The target was the putative Se/S carrier protein-like domain-containing protein from Bacillota.

Target sequence: MEEKFFVISFNSTHHAIKGEKLFKEHNLNIKMMPTPREITASCGLSIRFEEEDLQEVQSTIDNSDLSIKGIYEMKREEGVRLAQKIN

Starting minibinder sequence: GVTREEFERIFDDPERVRRDGRRLARRFVRRLRSARARRSAARALREVARRRSERLGELALGAAYLIEKGIDFEDAVDFLERIYRAAAAEQ

Predicted structure:
Amino acid sequence: MEEKFFVISFNSTHHAIKGEKLFKEHNLNIKMMPTPREITASCGLSIRFEEEDLQEVQSTIDNSDLSIKGIYEMKREEGVRLAQKIN
Amino acid sequence: GVTREEFERIFDDPERVRRDGRRLARRFVRRLRSARARRSAARALREVARRRSERLGELALGAAYLIEKGIDFEDAVDFLERIYRAAAAEQ
């Protein structure tokens, strides 16, 4: 069980796919995945990345026109998976 | 094609989905052995879901993307099950 990872949620599948292209162009190791059930979202497609890439992912988003709904930290506390919005 | 008809039958059978939704999704994804099969399934899913509602259409875009690219088997199964159950809930 992964201990901690991060998920970017989007308002549409189009934006999620644009995000995948953007991050891959910046050589970021991301993974497309279904939006975790713990995240309230209008789009079911999300991007997972690991904590080591958080600063570069954030910088890449800030320097682009990519539209996101939020960035969430996914973690387990007392056996329950939680999503905490960090941006 | 046969794939479109299969989705239509599943989307029209909410009781079966409630009972067997994940099993149906896993069986479907397991059969996608080639890029051609994945492309055909992705197209069929988008077409059938969009005709049912805008919400199902949007979910289908995401699932079809994962299916077509052949990304993680379990993620594709989870996403397709989510669509089946969403379709059942709309009926």
């Amino acid at each position: 069980m992964e201990e901690k990872f991060f998920v970017i949620s989007f308002n549409s599948t189009h934006h999620a796919i644009k995000g995948e292209k953007l991050f891959k162009e910046h050589n970021l190791n991301i993974k497309m995945m279904p939006t975790p059930r713990e995240i309230t979202a209008s789009c079911g497609l999300s991007i997972r990345f690991e904590e080591e890439d958080l600063q570069e992912v954030q910088s890449t988003i800030d320097n682009s026109d990519l539209s996101i709904k939020g960035i969430y930290e996914m973690k387990r506390e007392e056996g329950v998976r939680l999503a905490q919005k960090i941006n | 094609g046969v794939t479109r008809e299969e989705f239509e039958r599943i989307f029209d059978d909410p009781e079966r989905v409630r009972r067997d939704g994940r099993r149906l999704a896993r069986r479907f994804v397991r059969r996608l052995r080639s890029a051609r099969a994945r492309r055909s399934a992705a197209r069929a899913l988008r077409e059938v879901a969009r005709r049912r509602s805008e919400r199902l259409g949007e979910l289908a875009l995401g699932a079809a993307y994962l299916i077509e690219k052949g990304i993680d088997f379990e993620d594709a199964v989870d996403f397709l099950e989510r669509i089946y159950r969403a379709a059942a809930a709309e009926q």

All structures and binding effects described here were computed rather than measured.

The first round tried Glu58Tyr and Leu59Gln in helix 4 of the binder, and predicted binding dropped below that of the starting design. Glu58 had hydrogen-bonded to the target's Thr13, including its backbone, whereas tyrosine only grazed that residue. Glutamine lost the leucine's faint contact with target Gly44. The missing hydrogen bonds were the likelier cause, although the swaps were not separated.

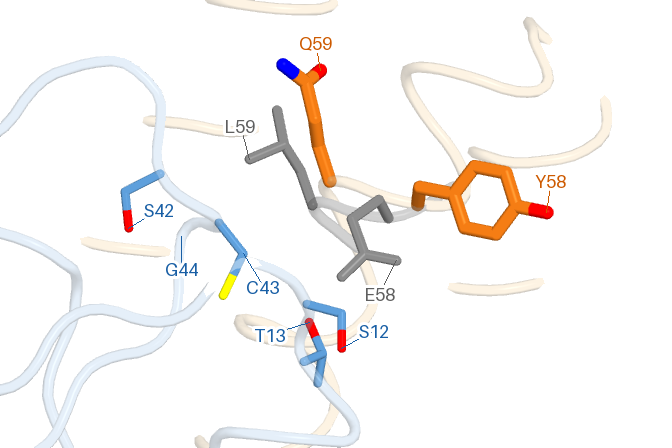
Glu58Tyr and Leu59Gln near target Ser12, Thr13 and Ser42 to Gly44, with old side chains gray, new ones orange and target residues blue. Only one of the repeated predictions is pictured each time, with dashes for its possible hydrogen bonds; the text goes by what most predictions agree on, which may be fewer bonds.

With Glu58Thr and Asp75Leu, the predicted interface was far worse than that of the running best, still the starting design. The binder could not be placed reliably on the target. Threonine was probably too short to reproduce the glutamate's bonds to target Thr13, while leucine removed a charge from helix 5 beside target Pro34.

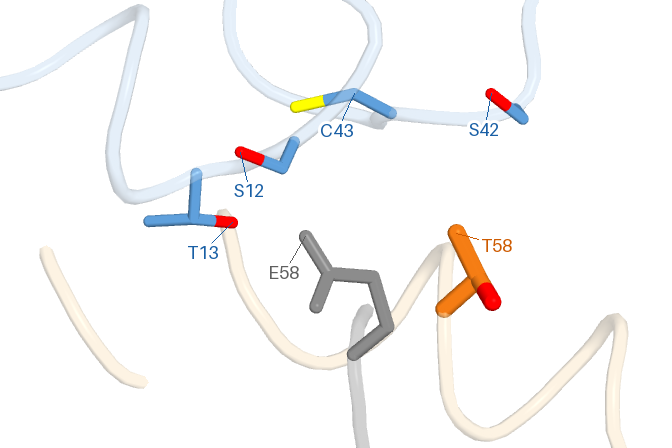
Glu58Thr beside target Ser12, Thr13, Ser42 and Cys43.

For Phe7Leu and Arg85Glu, the model expected binding to rise. Position 7, in helix 1, had no lasting target contact with either side chain. In helix 5, however, Glu85 formed a salt bridge with target Arg37, where the arginine had engaged nothing. The binder's Arg82 also settled against Arg37, and its Glu58 against target Ser12. Better charge complementarity plausibly explained the gain, and both swaps were carried forward.

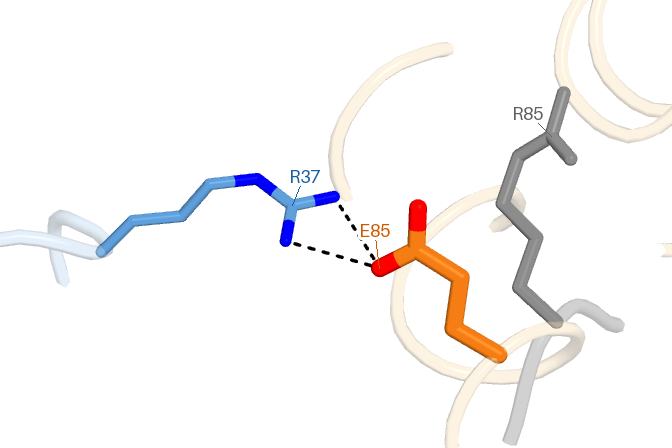
Arg85Glu and the target's Arg37.

Modeling suggested that, upon Leu66Ser and Asp75Arg, the binder lost much of its affinity. From helix 4, Leu66 had covered the target's hydrophobic Met32, Met33, Pro34 and Leu45; the small, polar serine scarcely reached Leu45. Arg75 lay against the like-charged target Lys31 instead of Pro34, and the binder shifted. Both lost hydrophobic burial and repulsion may have contributed.

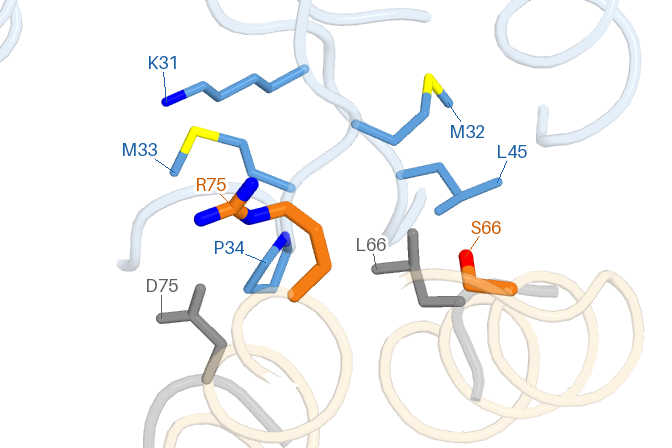
Leu66Ser and Asp75Arg with target Lys31 to Pro34 and Leu45.

As long as Leu61Ile and Glu85Arg were included, the binder was predicted to fall far short of the running best. Isoleucine preserved the contact between this helix 4 position and target Thr13, but Arg85 gave up the bridge to target Arg37. The binder's Glu58 also lost a backbone hydrogen bond to Thr13 and its contacts with target Ser12 and Cys43. A new bridge from binder Asp75 to target Lys31 apparently could not compensate.

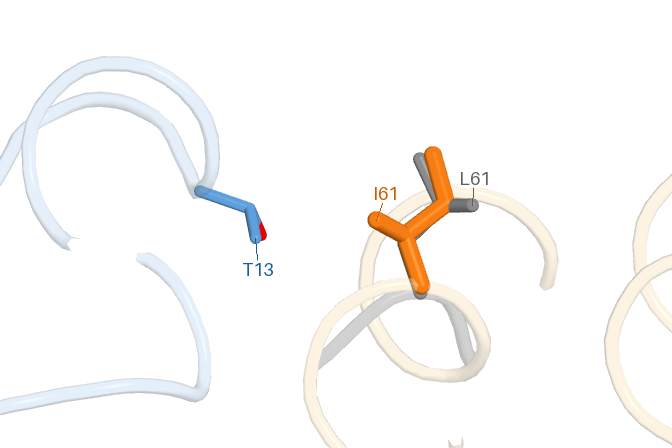
Leu61Ile next to target Thr13.

The next round tried Ser40Ala and Phe79Arg; binding dropped steeply, according to the model. Ser40, in helix 3, had made no stable target contact, whereas Phe79, in helix 5, had rested on target Pro34 and Gly44. No dependable bound structure emerged, so the cost of placing a charge on this nonpolar surface could only be inferred.

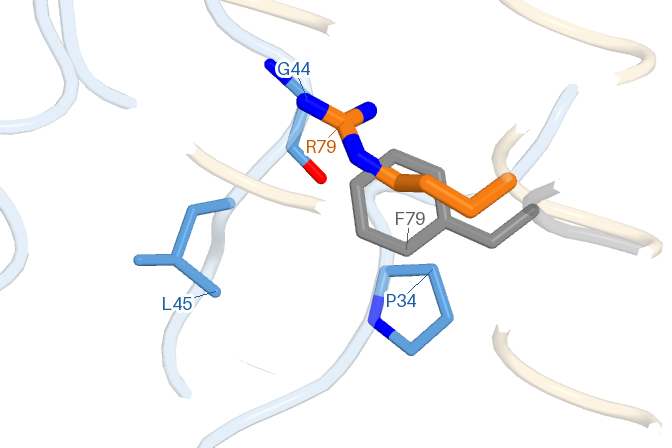
Phe79Arg with target Pro34, Gly44 and Leu45.

The interface computed for Glu58Leu and Glu85Trp was much poorer than that of the running best. Leucine, whose side chain cannot hydrogen-bond, merely brushed the target around Thr13 and Ser42, and binder Leu61 lost its hold on Thr13. Tryptophan found no partner to replace the bridge to target Arg37. Polar contacts had thus been removed at two sites at once.

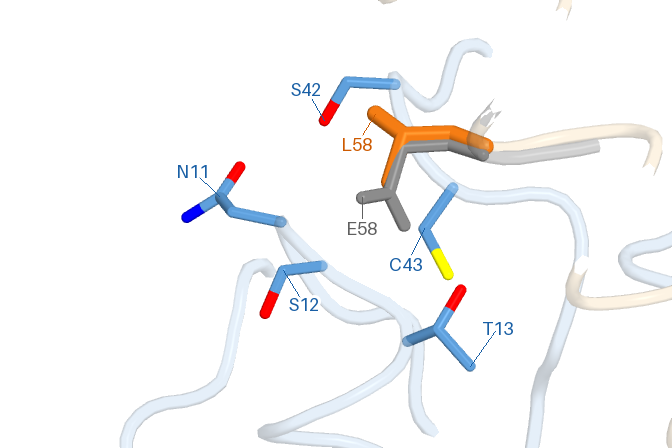
Glu58Leu among target Asn11, Ser12, Thr13, Ser42 and Cys43.

For Glu58Leu paired with Arg82Lys, the model expected binding to fall sharply, and it gave no trustworthy placement. Arg82, in helix 5, had hydrogen-bonded to the backbone of target Thr35 and lain against target Arg37. Lysine kept the charge without the flat guanidinium group, though removing the carboxylate at binder position 58 may have been damaging enough by itself.

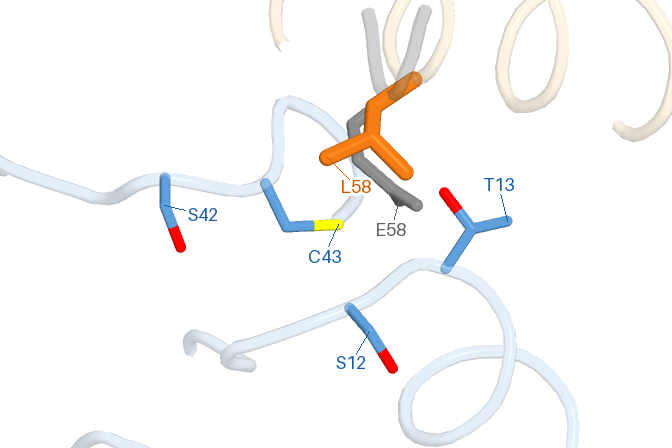
Glu58Leu with target Ser12, Thr13, Ser42 and Cys43.

Modeling indicated that Leu59Asn and Asp75Phe cost the binder affinity. Asparagine, like leucine, only skimmed target Gly44. Phe75 reached target Met33 as well as Pro34, and binder Phe79 gained target Leu45, but the binder's Glu58 and Arg82 no longer lay against target Cys43 and Arg37, respectively. The added hydrophobic contact seemed not to repay these losses.

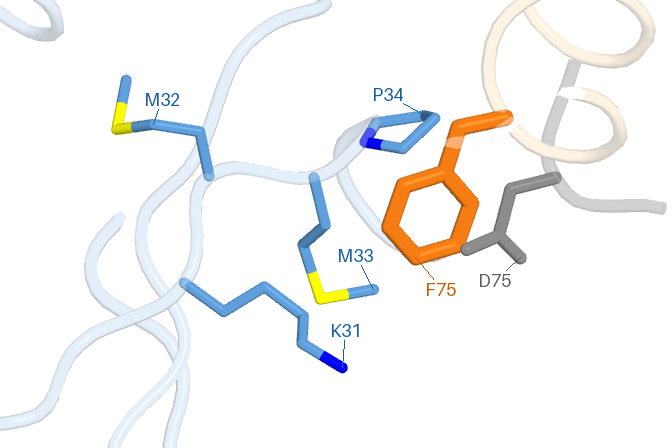
Asp75Phe alongside target Lys31, Met32, Met33 and Pro34.

With Phe73Glu and Phe79Leu included, both in helix 5, the binder was predicted to outbind the running best. Position 73 stayed out of the interface, while leucine maintained the contacts with target Pro34 and Gly44, suggesting that an aromatic ring was unnecessary there. Binder Asp78 gained a salt bridge to target Arg37, which may have outweighed the withdrawal of binder Leu66 from target Met32 and Met33. Both swaps were retained.

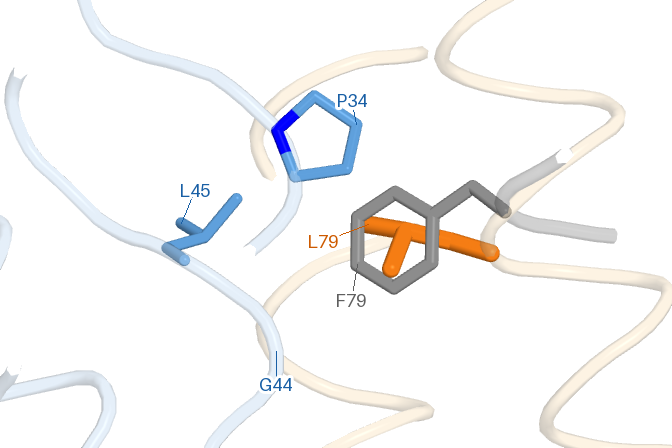
Phe79Leu beside target Pro34, Gly44 and Leu45.

Glu58Leu was then tried with Arg82Met, and modeled binding dropped heavily. No reliable complex was obtained. Both swaps replaced hydrogen-bonding side chains with nonpolar ones, presumably leaving the target backbone at Thr13 and Thr35 without its partners.

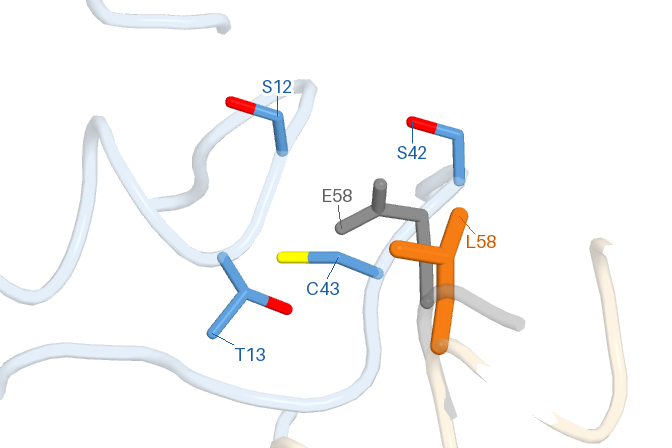
Glu58Leu shown against the target's Ser12, Thr13, Ser42 and Cys43.

The predicted interface for Leu66Glu and Arg82Trp was far inferior to that of the running best. The binder adopted a different orientation. Glu66 left target Pro34 and Leu45 for Thr13, Cys43 and Gly44, while Trp82 left target Thr35 and Arg37 for Ile17, Glu20, Met32 and Leu45. Each made a new hydrogen bond, but the rearrangement suggested that the original hydrophobic site could not accommodate a carboxylate.

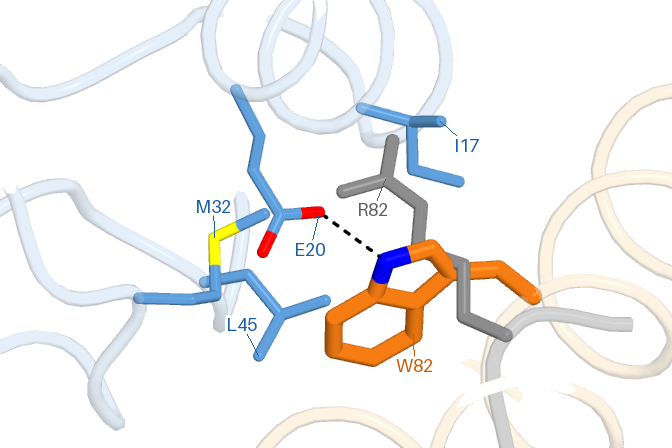
Arg82Trp with target Ile17, Glu20, Met32 and Leu45, the old binder superimposed on the new pose.

For Leu79Arg and Glu85Arg, the model expected a large fall in binding and could not settle on a bound arrangement. One arginine replaced the nonpolar contact with target Pro34 and Gly44, and the other replaced an acidic partner of target Arg37. The result echoed the earlier round with arginine at binder position 79, although neither isolated that swap.

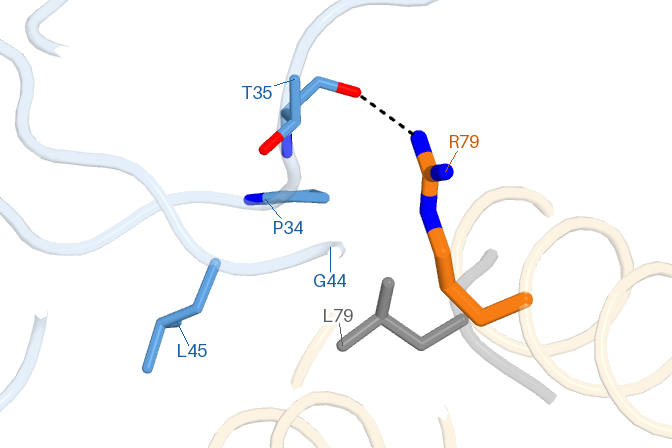
Leu79Arg near target Pro34, Thr35, Gly44 and Leu45.

Modeling suggested that, upon Val29Ile in helix 2 and Ile83Val in helix 5, the binder gained affinity. Neither position engaged the target before or after, so direct contacts did not explain the result. Elsewhere, the binder's Asp72 and Asp75 both formed salt bridges with target Lys31, and its Leu79 exchanged target Pro34 for Leu45. Altered packing within the binder may have repositioned these residues. The pair joined the running best.

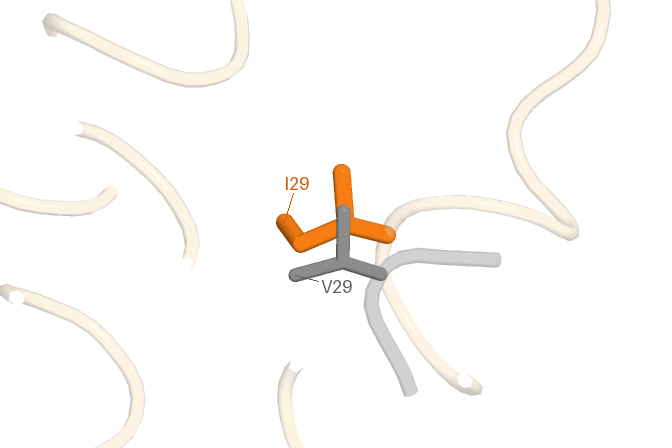
Val29Ile, with no target residue close enough to be drawn.

As long as it carried Leu59Asp and Val83Ile, the binder was expected to underperform the running best by a wide margin. Asp59 turned a marginal contact into a hydrogen bond with the backbone of target Gly44, but the bridge between binder Asp75 and target Lys31 disappeared. Stripping water from the new carboxylate may have been costly, or restoring Ile83, still outside the interface, may have undone favorable internal packing.

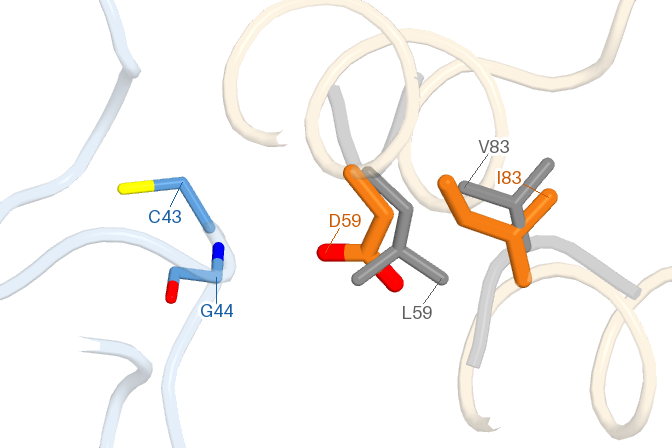
Leu59Asp and Val83Ile with target Cys43 and Gly44.

Another round tried Glu58Asn and Glu81Arg, and computed binding declined. The shorter, neutral asparagine made only glancing contact with target Thr13, losing the glutamate's hydrogen bonds. In helix 5, Arg81 brought a positive charge close to target Arg37. Either change could have offset the salt bridge gained between binder Lys69 and target Glu20.

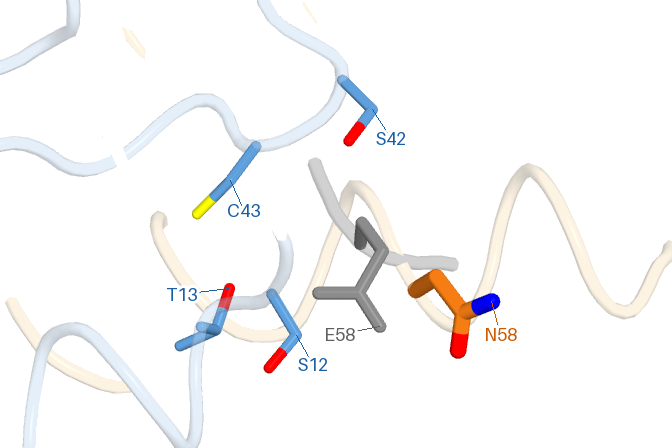
Glu58Asn near target Ser12, Thr13, Ser42 and Cys43.

With Asp78Glu and Glu85Arg, the modeled interface was about equal to that of the running best, which was left unchanged. Glu78, in helix 5, preserved both the contact with target Pro34 and the bridge to target Arg37. Position 85 lost its own bridge, and the binder's Glu58 and Tyr65 shed some contacts while its Leu79 regained Pro34. Glu85 therefore appeared dispensable here, perhaps because another acid still paired with Arg37.

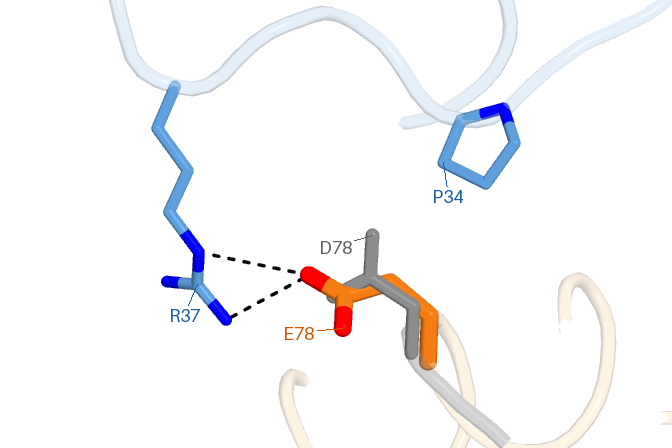
Asp78Glu beside target Pro34 and Arg37.

For Asp72Glu and Leu79Phe, the model expected binding to fall substantially. Despite keeping its charge, the longer loop residue at position 72 lost the bridge to target Lys31. Phe79 touched target Pro34 in place of Leu45, and binder Asp78 lost contact with that proline. Binder Leu66 regained target Met32 and Met33, but binder Glu58 and Tyr65 lost target Cys43 and Met32, respectively. Side-chain size seemed to matter even when chemical character was conserved.

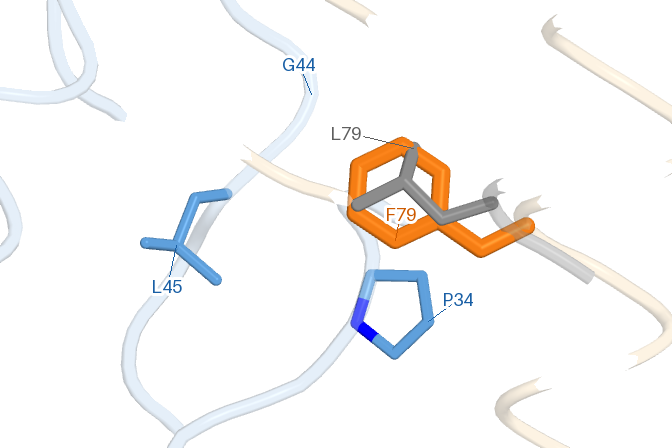
Leu79Phe with target Pro34, Gly44 and Leu45.

The best design overall combined Phe7Leu, Val29Ile, Phe73Glu, Phe79Leu, Ile83Val and Arg85Glu. It was predicted to bind far better than the starting design, and its interface was modeled with confidence.

Final sequence: GVTREELERIFDDPERVRRDGRRLARRFIRRLRSARARRSAARALREVARRRSERLGELALGAAYLIEKGIDEEDAVDLLERVYEAAAAEQ

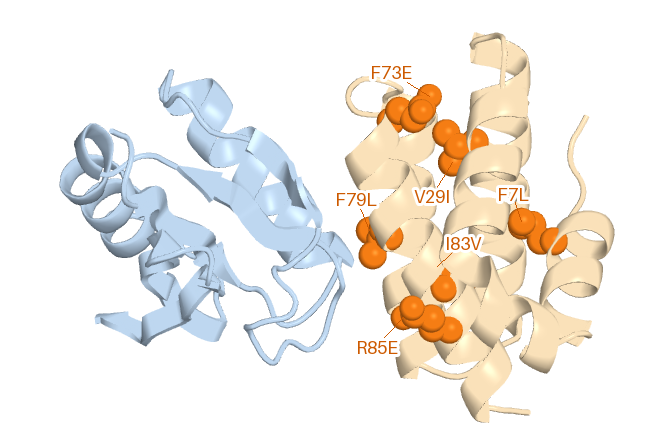
The whole final complex, with the target pale blue, the binder pale orange and side chains that differ from the start as orange spheres.

The predictions favored a polar anchor, a nonpolar center and acidic partners for the target's basic residues. The anchor was binder Glu58, which hydrogen-bonded to target Thr13 with Leu61 of the binder alongside; every design that replaced it fared worse. In the center, binder Tyr65 covered target Ile17, Met32 and Leu45 and hydrogen-bonded to Glu20, although it was never varied. Leucines at binder positions 66 and 79 suited the target's Pro34, Gly44 and Leu45. Around them, binder Asp72 and Asp75 paired with target Lys31, binder Asp78 and Glu85 paired with target Arg37, and binder Arg82 held the backbone of target Thr35.

The predictions disfavored polar or charged side chains at binder positions 66 and 79, replacement of Leu59, Asp75 or Arg82, and, in most settings, added positive charge near target Lys31 or Arg37. Because every round combined two swaps, these preferences remained inferences from recurring patterns.